User: The target is an HTH asnC-type domain-containing protein from Pseudomonadota.

Target sequence: MAERIKRLQESGVIEAYTVRINPAALGMKLSAWLRIRPVPGQLAVVAEIIRDLPEIAQCDRVTGEDCFIALAHVGSVAELERVIDRIIPFAMTNTAIIQSSPVVARSPLAAVKHRA

Starting antibody Fv: VH: QVHLEESGGGLVKPGGSLRLSCVASGFTFSDYDMSWIRQAPGKGLEWLSYIRKDGKTISNADSMKGRFTISRDNARSSLYLQVHSLRVEDTAVYYCARGPGGPPVPPFAYSHWGQGTLVTVSS VL: QSALTQPPSASGTPGQRVTISCSGSSSNSRIILVHWYQQLPGTAPKLLIYSDDQRPSGVPDRFSGSRSGTSASLAISGLRSEDEADYYCAALDIRSWQNVFGTGTKVTVL

The two are predicted to dock like this:
């Protein structure tokens, strides 16, 4: 391993080593973005529920209309419905099924040249 | 004035079936989620089943799956619990309870309860 | 379905403060939105506290609730003879997706 990589880990630029898992290979052939707008006063409750949903691979609280945007991977429409059914007592939801991903998650290093 | 009245309890032999009813008055029934909760003699409360105000989402306690069926008729302001394959341990007072109509009360808080209907399962 | 753990009884004399604990029964449970119910002898339960610490209209301010993590507490200050009842906590366990009640606490006023 190069000495430069060690310096990046020690400085905190490299946070972790991990793997990228193909959800389809695990039988999760359906992916969706969920927009989740908590009912007033339920934002913290919704966040706790989302943290405990293993089907949610990522969730961010975003500015605007008080929403979370979450990425779900599931094996079927029925499984997606179960995820949504745990959220909708506490929030309004809007679901967008992913058809394709022109860009998958990648290193932000490519963008550094354009800012410097 | 909010009122919930359960009926349909009584004495039943093990293996039998009953249909419990709850008639609501004094509020717009179709605006509220509803649940059934029971209490065995001298014991604590046990949640059984929930149904959303529009009837589209149902949740059941894991221990009751397959034997109890919740339903509602919003036109008649009525909640139902169909109970099958009754056992002695199902002996209890069965309550219907009104869930929230909206903020600030969260889901699964029960603001109003009926008087209960007694189900006794005995040979 | 695991019940929430409560002490089976608590007691005090008029004017004293009584507290009742409520906690998840296992490390696998994750409870939120603790509610408290009062059940007077021979009656249906009455909602006393919702969402950990909120009082419904008509509940005296001597009843108060709190939650820290998976542990919750009901406090009755200025205890009165009419407070002699069974008290139940309730919560949503978001791991099992079950509504669970506590085991119940009988409060006796000496």
């Amino acid at each position: 391993m190069a000495e430069r990589i060690k310096r990046l880990q020690e400085s905190g630029v490299i946070e972790a080593y991990t793997v990228r898992i193909n959800p389809a290979a695990l039988g999760m052939k359906l992916s969706a973005w969920l927009r989740i707008r908590p009912v007033p006063g339920q934002l913290a409750v919704v966040a706790e529920i989302i943290r405990d949903l293993p089907e949610i691979a990522q969730c961010d609280r975003v500015t605007g209309e008080d929403c979370f945007i979450a990425l779900a991977h599931v094996g079927s429409v029925a499984e997606l419905e179960r995820v949504i059914d745990r959220i909708i007592p506490f929030a309004m939801t809007n679901t967008a099924i992913i058809q394709s991903s022109p860009v998958v998650a990648r290193s932000p290093l490519a963008a550094v040249k354009h800012r410097a | 004035q909010v009122h919930l009245e359960e009926s349909g309890g009584g004495l039943v032999k093990p293996g039998g079936s009953l249909r419990l009813s709850c008639v609501a008055s004094g509020f717009t029934f179709s605006d509220y989620d509803m649940s059934w909760i029971r209490q065995a003699p001298g014991k604590g409360l046990e949640w059984l089943s929930y149904i959303r105000k529009d009837g589209k989402t149902i949740s059941n306690a894991d221990s009751m799956k397959g034997r109890f069926t919740i339903s509602r008729d919003n036109a008649r302001s009525s909640l139902y619990l169909q109970v099958h394959s009754l056992r002695v341990e199902d002996t209890a007072v069965y309550y219907c309870a009104r869930g929230p109509g909206g903020p600030p009360v969260p889901p699964f808080a029960y603001s109003h309860w009926g008087q209960g209907t007694l189900v006794t399962v005995s040979s | 379905q695991s019940a929430l753990t409560q002490p089976p009884s608590a007691s005090g004399t008029p004017g004293q403060r009584v507290t009742i604990s409520c906690s998840g029964s296992s490390s696998n449970s994750r409870i939120i939105l603790v509610h408290w119910y009062q059940q007077l002898p021979g009656t249906a339960p009455k909602l006393l506290i919702y969402s950990d610490d909120q009082r419904p209209s008509g509940v005296p301010d001597r009843f108060s609730g709190s939650r820290s993590g998976t542990s919750a507490s009901l406090a009755i200050s200025g205890l009165r003879s009419e407070d002699e009842a069974d008290y139940y906590c309730a919560a949503l366990d978001i791991r099992s997706w079950q509504n669970v009640f506590g085991t119940g606490t009988k409060v006796t006023v000496l």

Model: All structures and binding effects here are computed predictions, not experimental findings.

User: Numbering each chain sequentially, does heavy V105T plus light L33V improve binding? Heavy V105 has no steady target contact, while light L33 rests against target V45.

Model: No, predicted binding is worse. The mutant has no reliable pose, and neither substitution can be blamed individually.

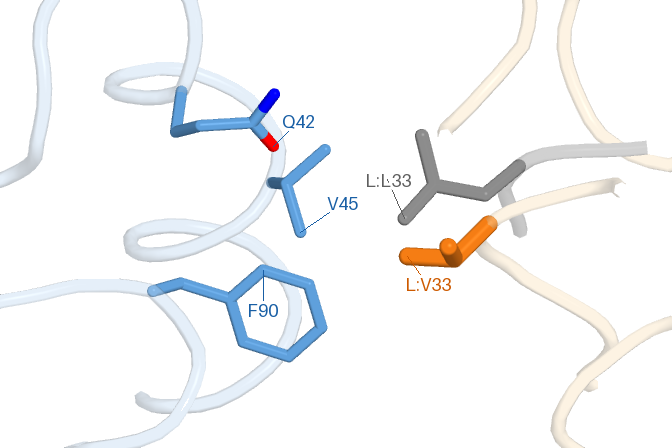
Light L33V near target Q42, V45 and F90, with the old side chain gray, the new one orange and target residues blue. In every panel, a dashed line is a polar contact in that particular model; a bond that most other predictions lack is treated as absent in the text.

User: How does heavy V105T with light W97Y affect recognition? The tryptophan lies against target I49, R86 and F90.

Model: Predicted recognition suffers, and no dependable pose emerges. Both mutants so far share heavy V105T, but its own effect is unknown.

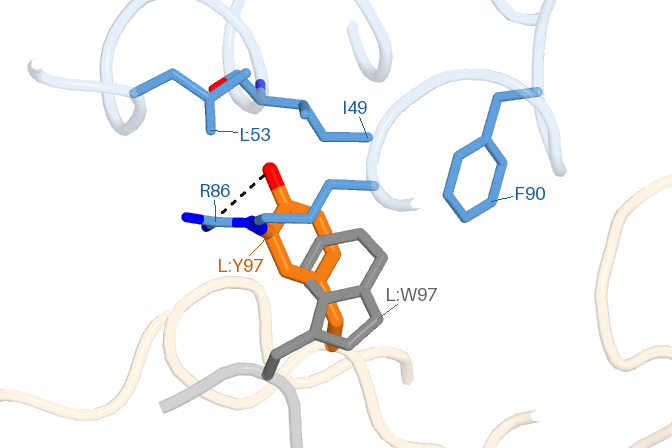
Light W97Y with target I49, L53, R86 and F90.

User: Would heavy D31N, at a CDR-H1 position without lasting target contact, bind less well than the running best?

Model: No, it is expected to bind about as well, so the starting design stays. The asparagine makes no steady contact either. Elsewhere, heavy R52 gains a salt bridge to target D85, while heavy F108 leaves target F90 and light W97 leaves target I49, changes that may offset each other.

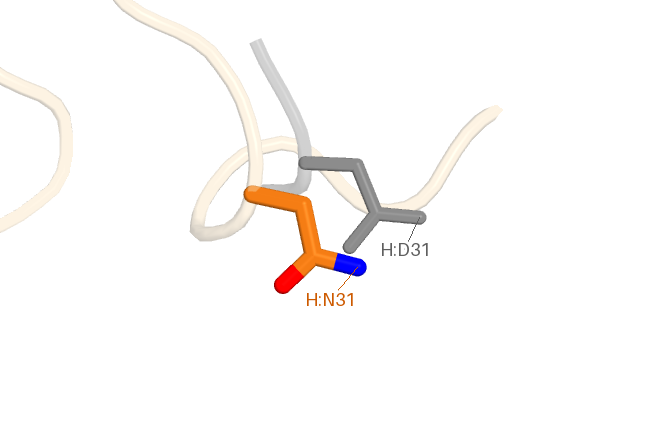
Heavy D31N, with no target residue close enough to draw.

User: What's the binding outcome of light W97Y alone, replacing the CDR-L3 ring that meets target I49, R86 and F90?

Model: A predicted reduction, with no trustworthy pose. Tyrosine is aromatic too, but probably cannot cover the surface that the larger indole does.

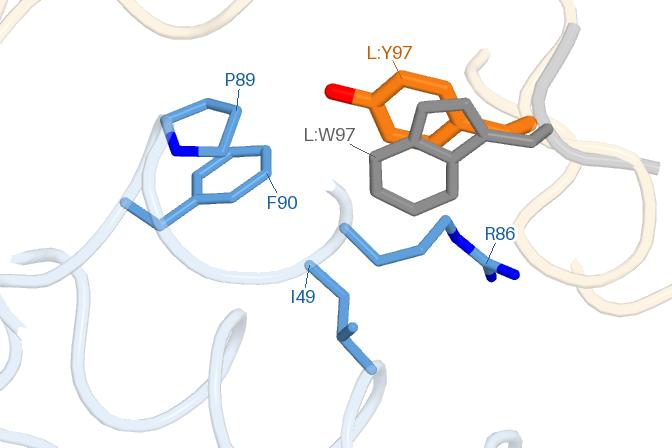
Light W97Y beside target I49, R86, P89 and F90.

User: True or false: light S51I with light D52N binds less tightly than the running best. Neither original CDR-L2 residue steadily touches the target.

Model: False; it is predicted to bind more tightly and becomes the running best. The pose shifts, with light I51 settling against target V45 and F90 and light N52 grazing V45. Heavy R52 forms a salt bridge with target D85, and heavy P104 meets target Q42 and F90. Heavy F108 and light L92 lose target F90, and light W97 loses target I49. Isoleucine plausibly suits this hydrophobic patch better than a small polar serine, though the substitutions' effects cannot be separated.

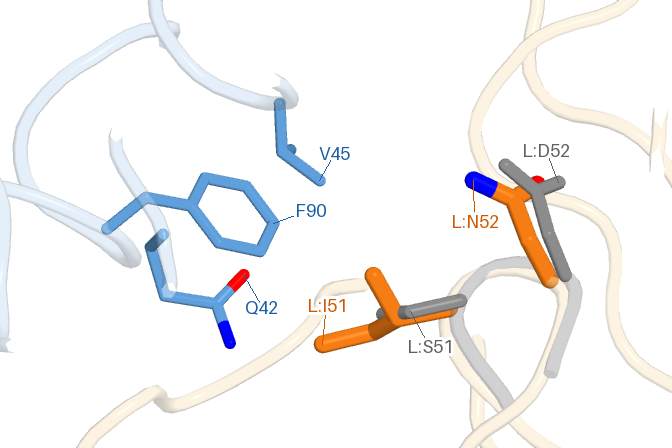
Light S51I and D52N near target Q42, V45 and F90, with the old binder laid onto the new pose.

User: Is heavy P106D worth pursuing for binding? This CDR-H3 proline just brushes target F90.

Model: No, modelled binding is far worse, and the pose is uncertain. Added negative charge or lost loop rigidity could be responsible.

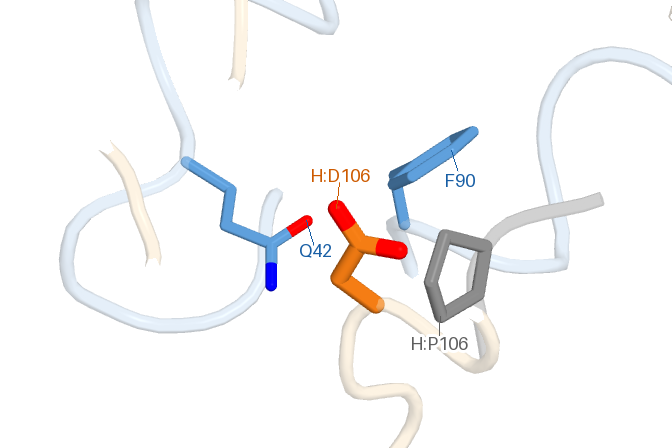
Heavy P106D with target Q42 and F90.

User: Does light W97Y improve binding now that the tryptophan rests only against target R86?

Model: No, computed binding falls sharply, leaving no reliable pose. The broad indole may be needed to lie along the arginine side chain.

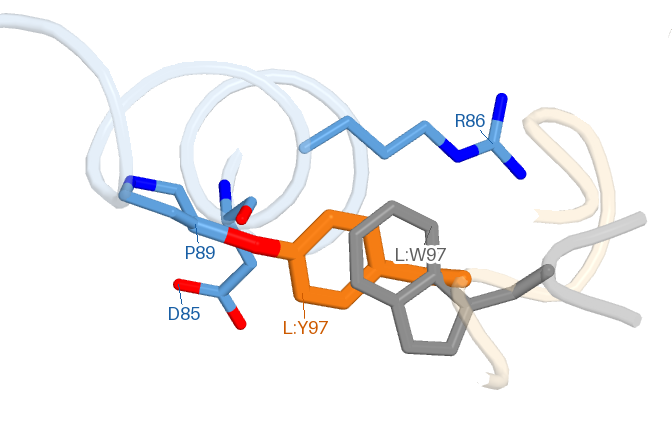
Light W97Y near target D85, R86 and P89.

User: What does heavy P104R do to recognition? The proline sits against target Q42 and F90.

Model: Recognition is predicted to suffer. The arginine finds no steady partner, and heavy V105 loses a hydrogen bond between its backbone and that of target P89. Proline probably both supplies packing and shapes CDR-H3 for that bond.

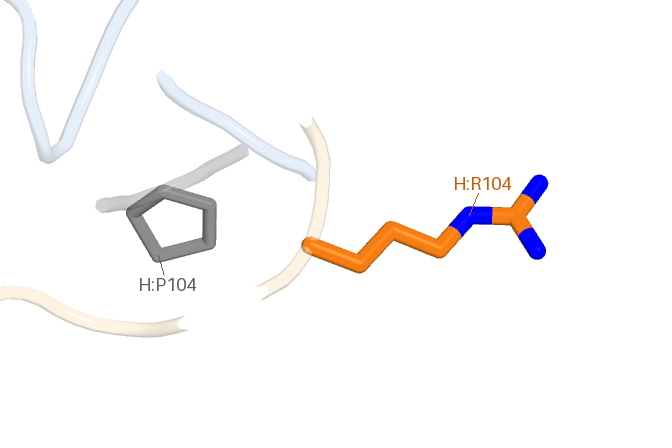
Heavy P104R, with the old binder laid onto the new pose and no target residue near enough to draw.

User: Would heavy P106W, replacing the proline that grazes target F90, bind less well than the running best?

Model: Yes, far less well in the prediction, with no credible pose. Tryptophan may be too bulky here, or may alter the loop's shape.

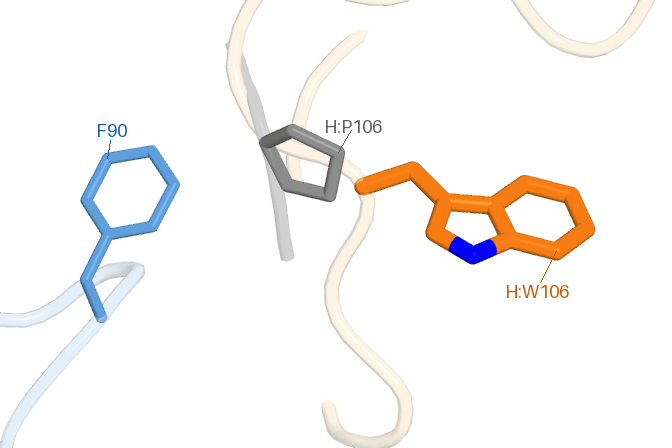
Heavy P106W by target F90, with the mutant laid onto the earlier pose.

User: What's the outcome of combining heavy P106D and light W97Y? The original residues skim target F90 and lean on target R86, respectively.

Model: A large predicted reduction. The pose is unresolved, and neither substitution appears to make up for the other's damage.

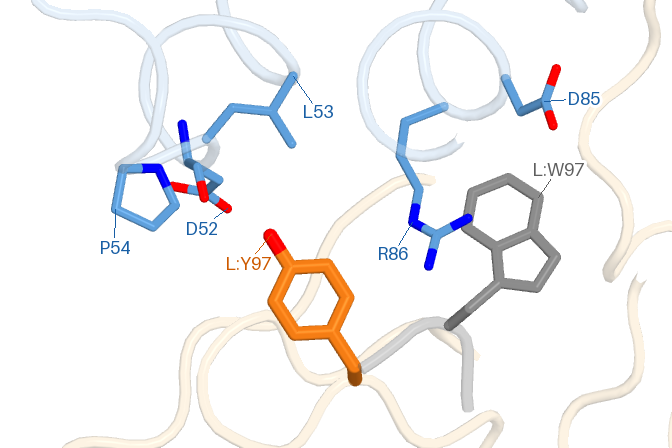
Light W97Y near target D52, L53, P54, D85 and R86, with the mutant laid onto the earlier pose.

User: True or false: light I32V binds less tightly than the running best. This CDR-L1 isoleucine nestles against target E48, I49 and D52.

Model: True, it is expected to bind much less tightly. No dependable pose emerges, but valine, one carbon smaller, may fail to fill the space against this target helix.

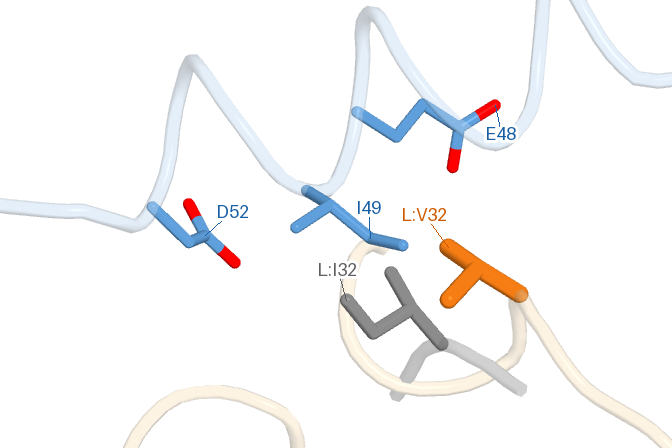
Light I32V with target E48, I49 and D52.

User: Is heavy P106D with light D93N worth pursuing? The proline lightly touches target F90, and light D93 has no steady target contact.

Model: Not for binding; it is predicted to be essentially unchanged, so the running best stays. Heavy D106 lies against target F90, which heavy P107 releases. Since heavy P106D alone fares much worse, light D93N appears to compensate, perhaps by removing a negative charge near an acidic target surface. Proline itself therefore seems dispensable at heavy 106.

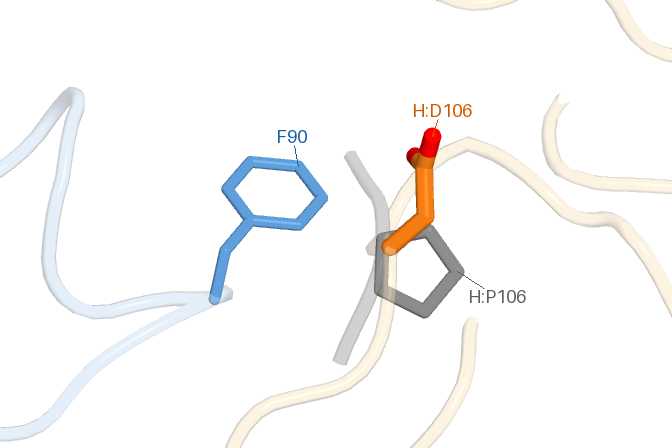
Heavy P106D beside target F90.

User: Does heavy P103G make binding better? That proline only skims target V39.

Model: No, modelled binding is worse. The glycine has no steady contact, heavy P104 trades target Q42 and F90 for V39, and heavy V105 loses its backbone bond to target P89. Light D93 also approaches the like-charged target D52. Glycine's flexibility probably unsettles the loop.

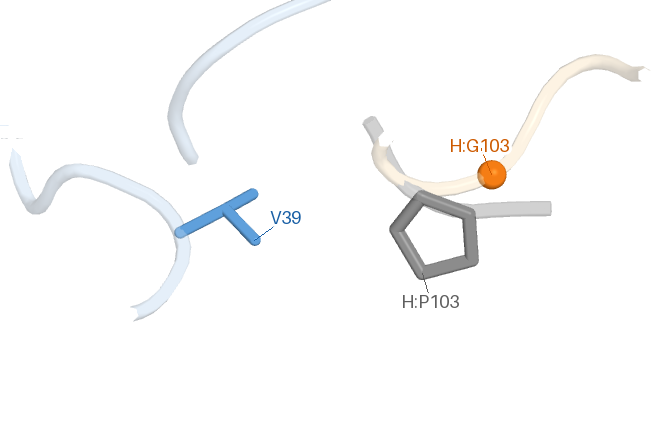
Heavy P103G near target V39.

User: How does recognition respond to light S96T with light W97D? The serine has no lasting contact, while the tryptophan rests on target R86.

Model: Predicted recognition suffers greatly, with no reliable pose. Losing the indole is a plausible cause, given light W97Y, but this pair does not isolate it.

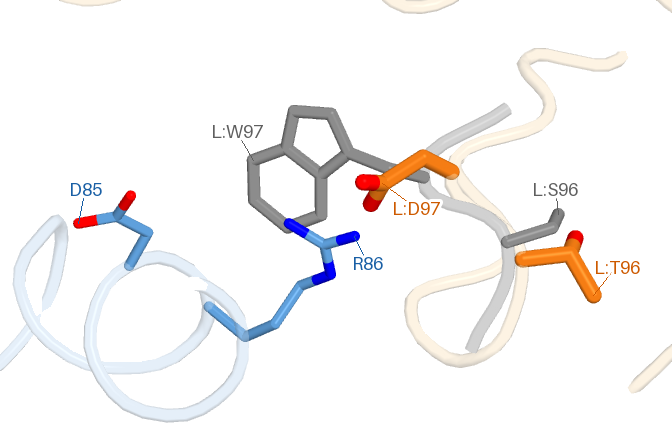
Light W97D and S96T near target D85 and R86, with the mutant laid onto the earlier pose.

User: Would light L33V bind less well than the running best? In the current pose, the leucine contacts target F90.

Model: No, it is predicted to bind far better and becomes the running best. Valine keeps the contact with target F90, and light R95 gains a backbone hydrogen bond to target R86. Heavy P104 loses target F90, and light R30 loses its salt bridge to target D52. The shorter side chain may let neighboring loops seat better, though the contacts hardly explain so large a gain. The earlier loss with light L33V involves heavy V105T and the original CDR-L2, so context seems to matter.

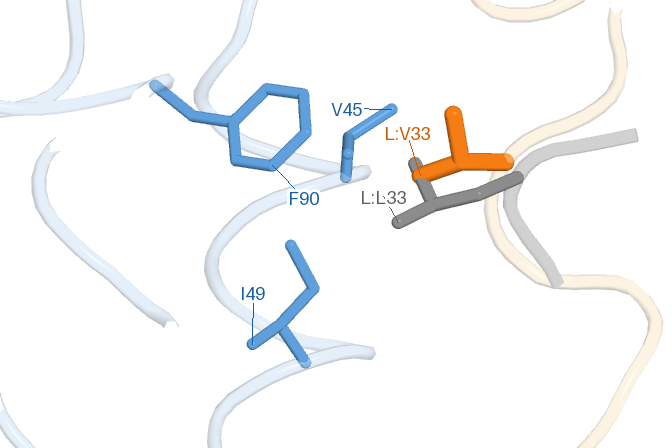
Light L33V with target V45, I49 and F90.

User: Which design is best overall?

Model: The one carrying light L33V, S51I and D52N. Its predicted binding far exceeds the starting design's, with moderate confidence in the interface.

Final sequence: VH: QVHLEESGGGLVKPGGSLRLSCVASGFTFSDYDMSWIRQAPGKGLEWLSYIRKDGKTISNADSMKGRFTISRDNARSSLYLQVHSLRVEDTAVYYCARGPGGPPVPPFAYSHWGQGTLVTVSS VL: QSALTQPPSASGTPGQRVTISCSGSSSNSRIIVVHWYQQLPGTAPKLLIYINDQRPSGVPDRFSGSRSGTSASLAISGLRSEDEADYYCAALDIRSWQNVFGTGTKVTVL

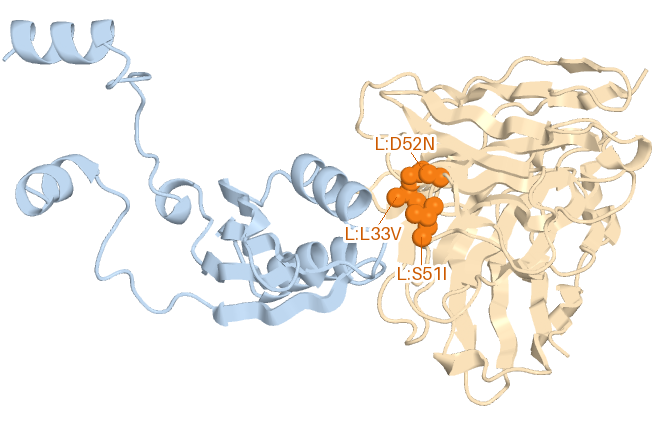
The final complex, with the target pale blue, the binder pale orange and side chains differing from the start as orange spheres.

User: What does this target want from a binder?

Model: The predictions favor hydrophobic side chains around target F90, from light V33, light I51 and heavy P107. They also favor isoleucine at light 32 against target E48, I49 and D52, and tryptophan at light 97 against target R86 and P89. Heavy P103 and P104 appear to position heavy V105 for its backbone bond to target P89.

Other contacts are untested by substitution. Light I94 meets target I49, L53 and R86, while heavy R52, light R67 and light R95 form salt bridges with target D85, E48 and D52, respectively.

The predictions argue against shrinking light I32 or W97, putting glycine at heavy 103 or arginine at heavy 104, and adding bulk or uncompensated negative charge at heavy 106.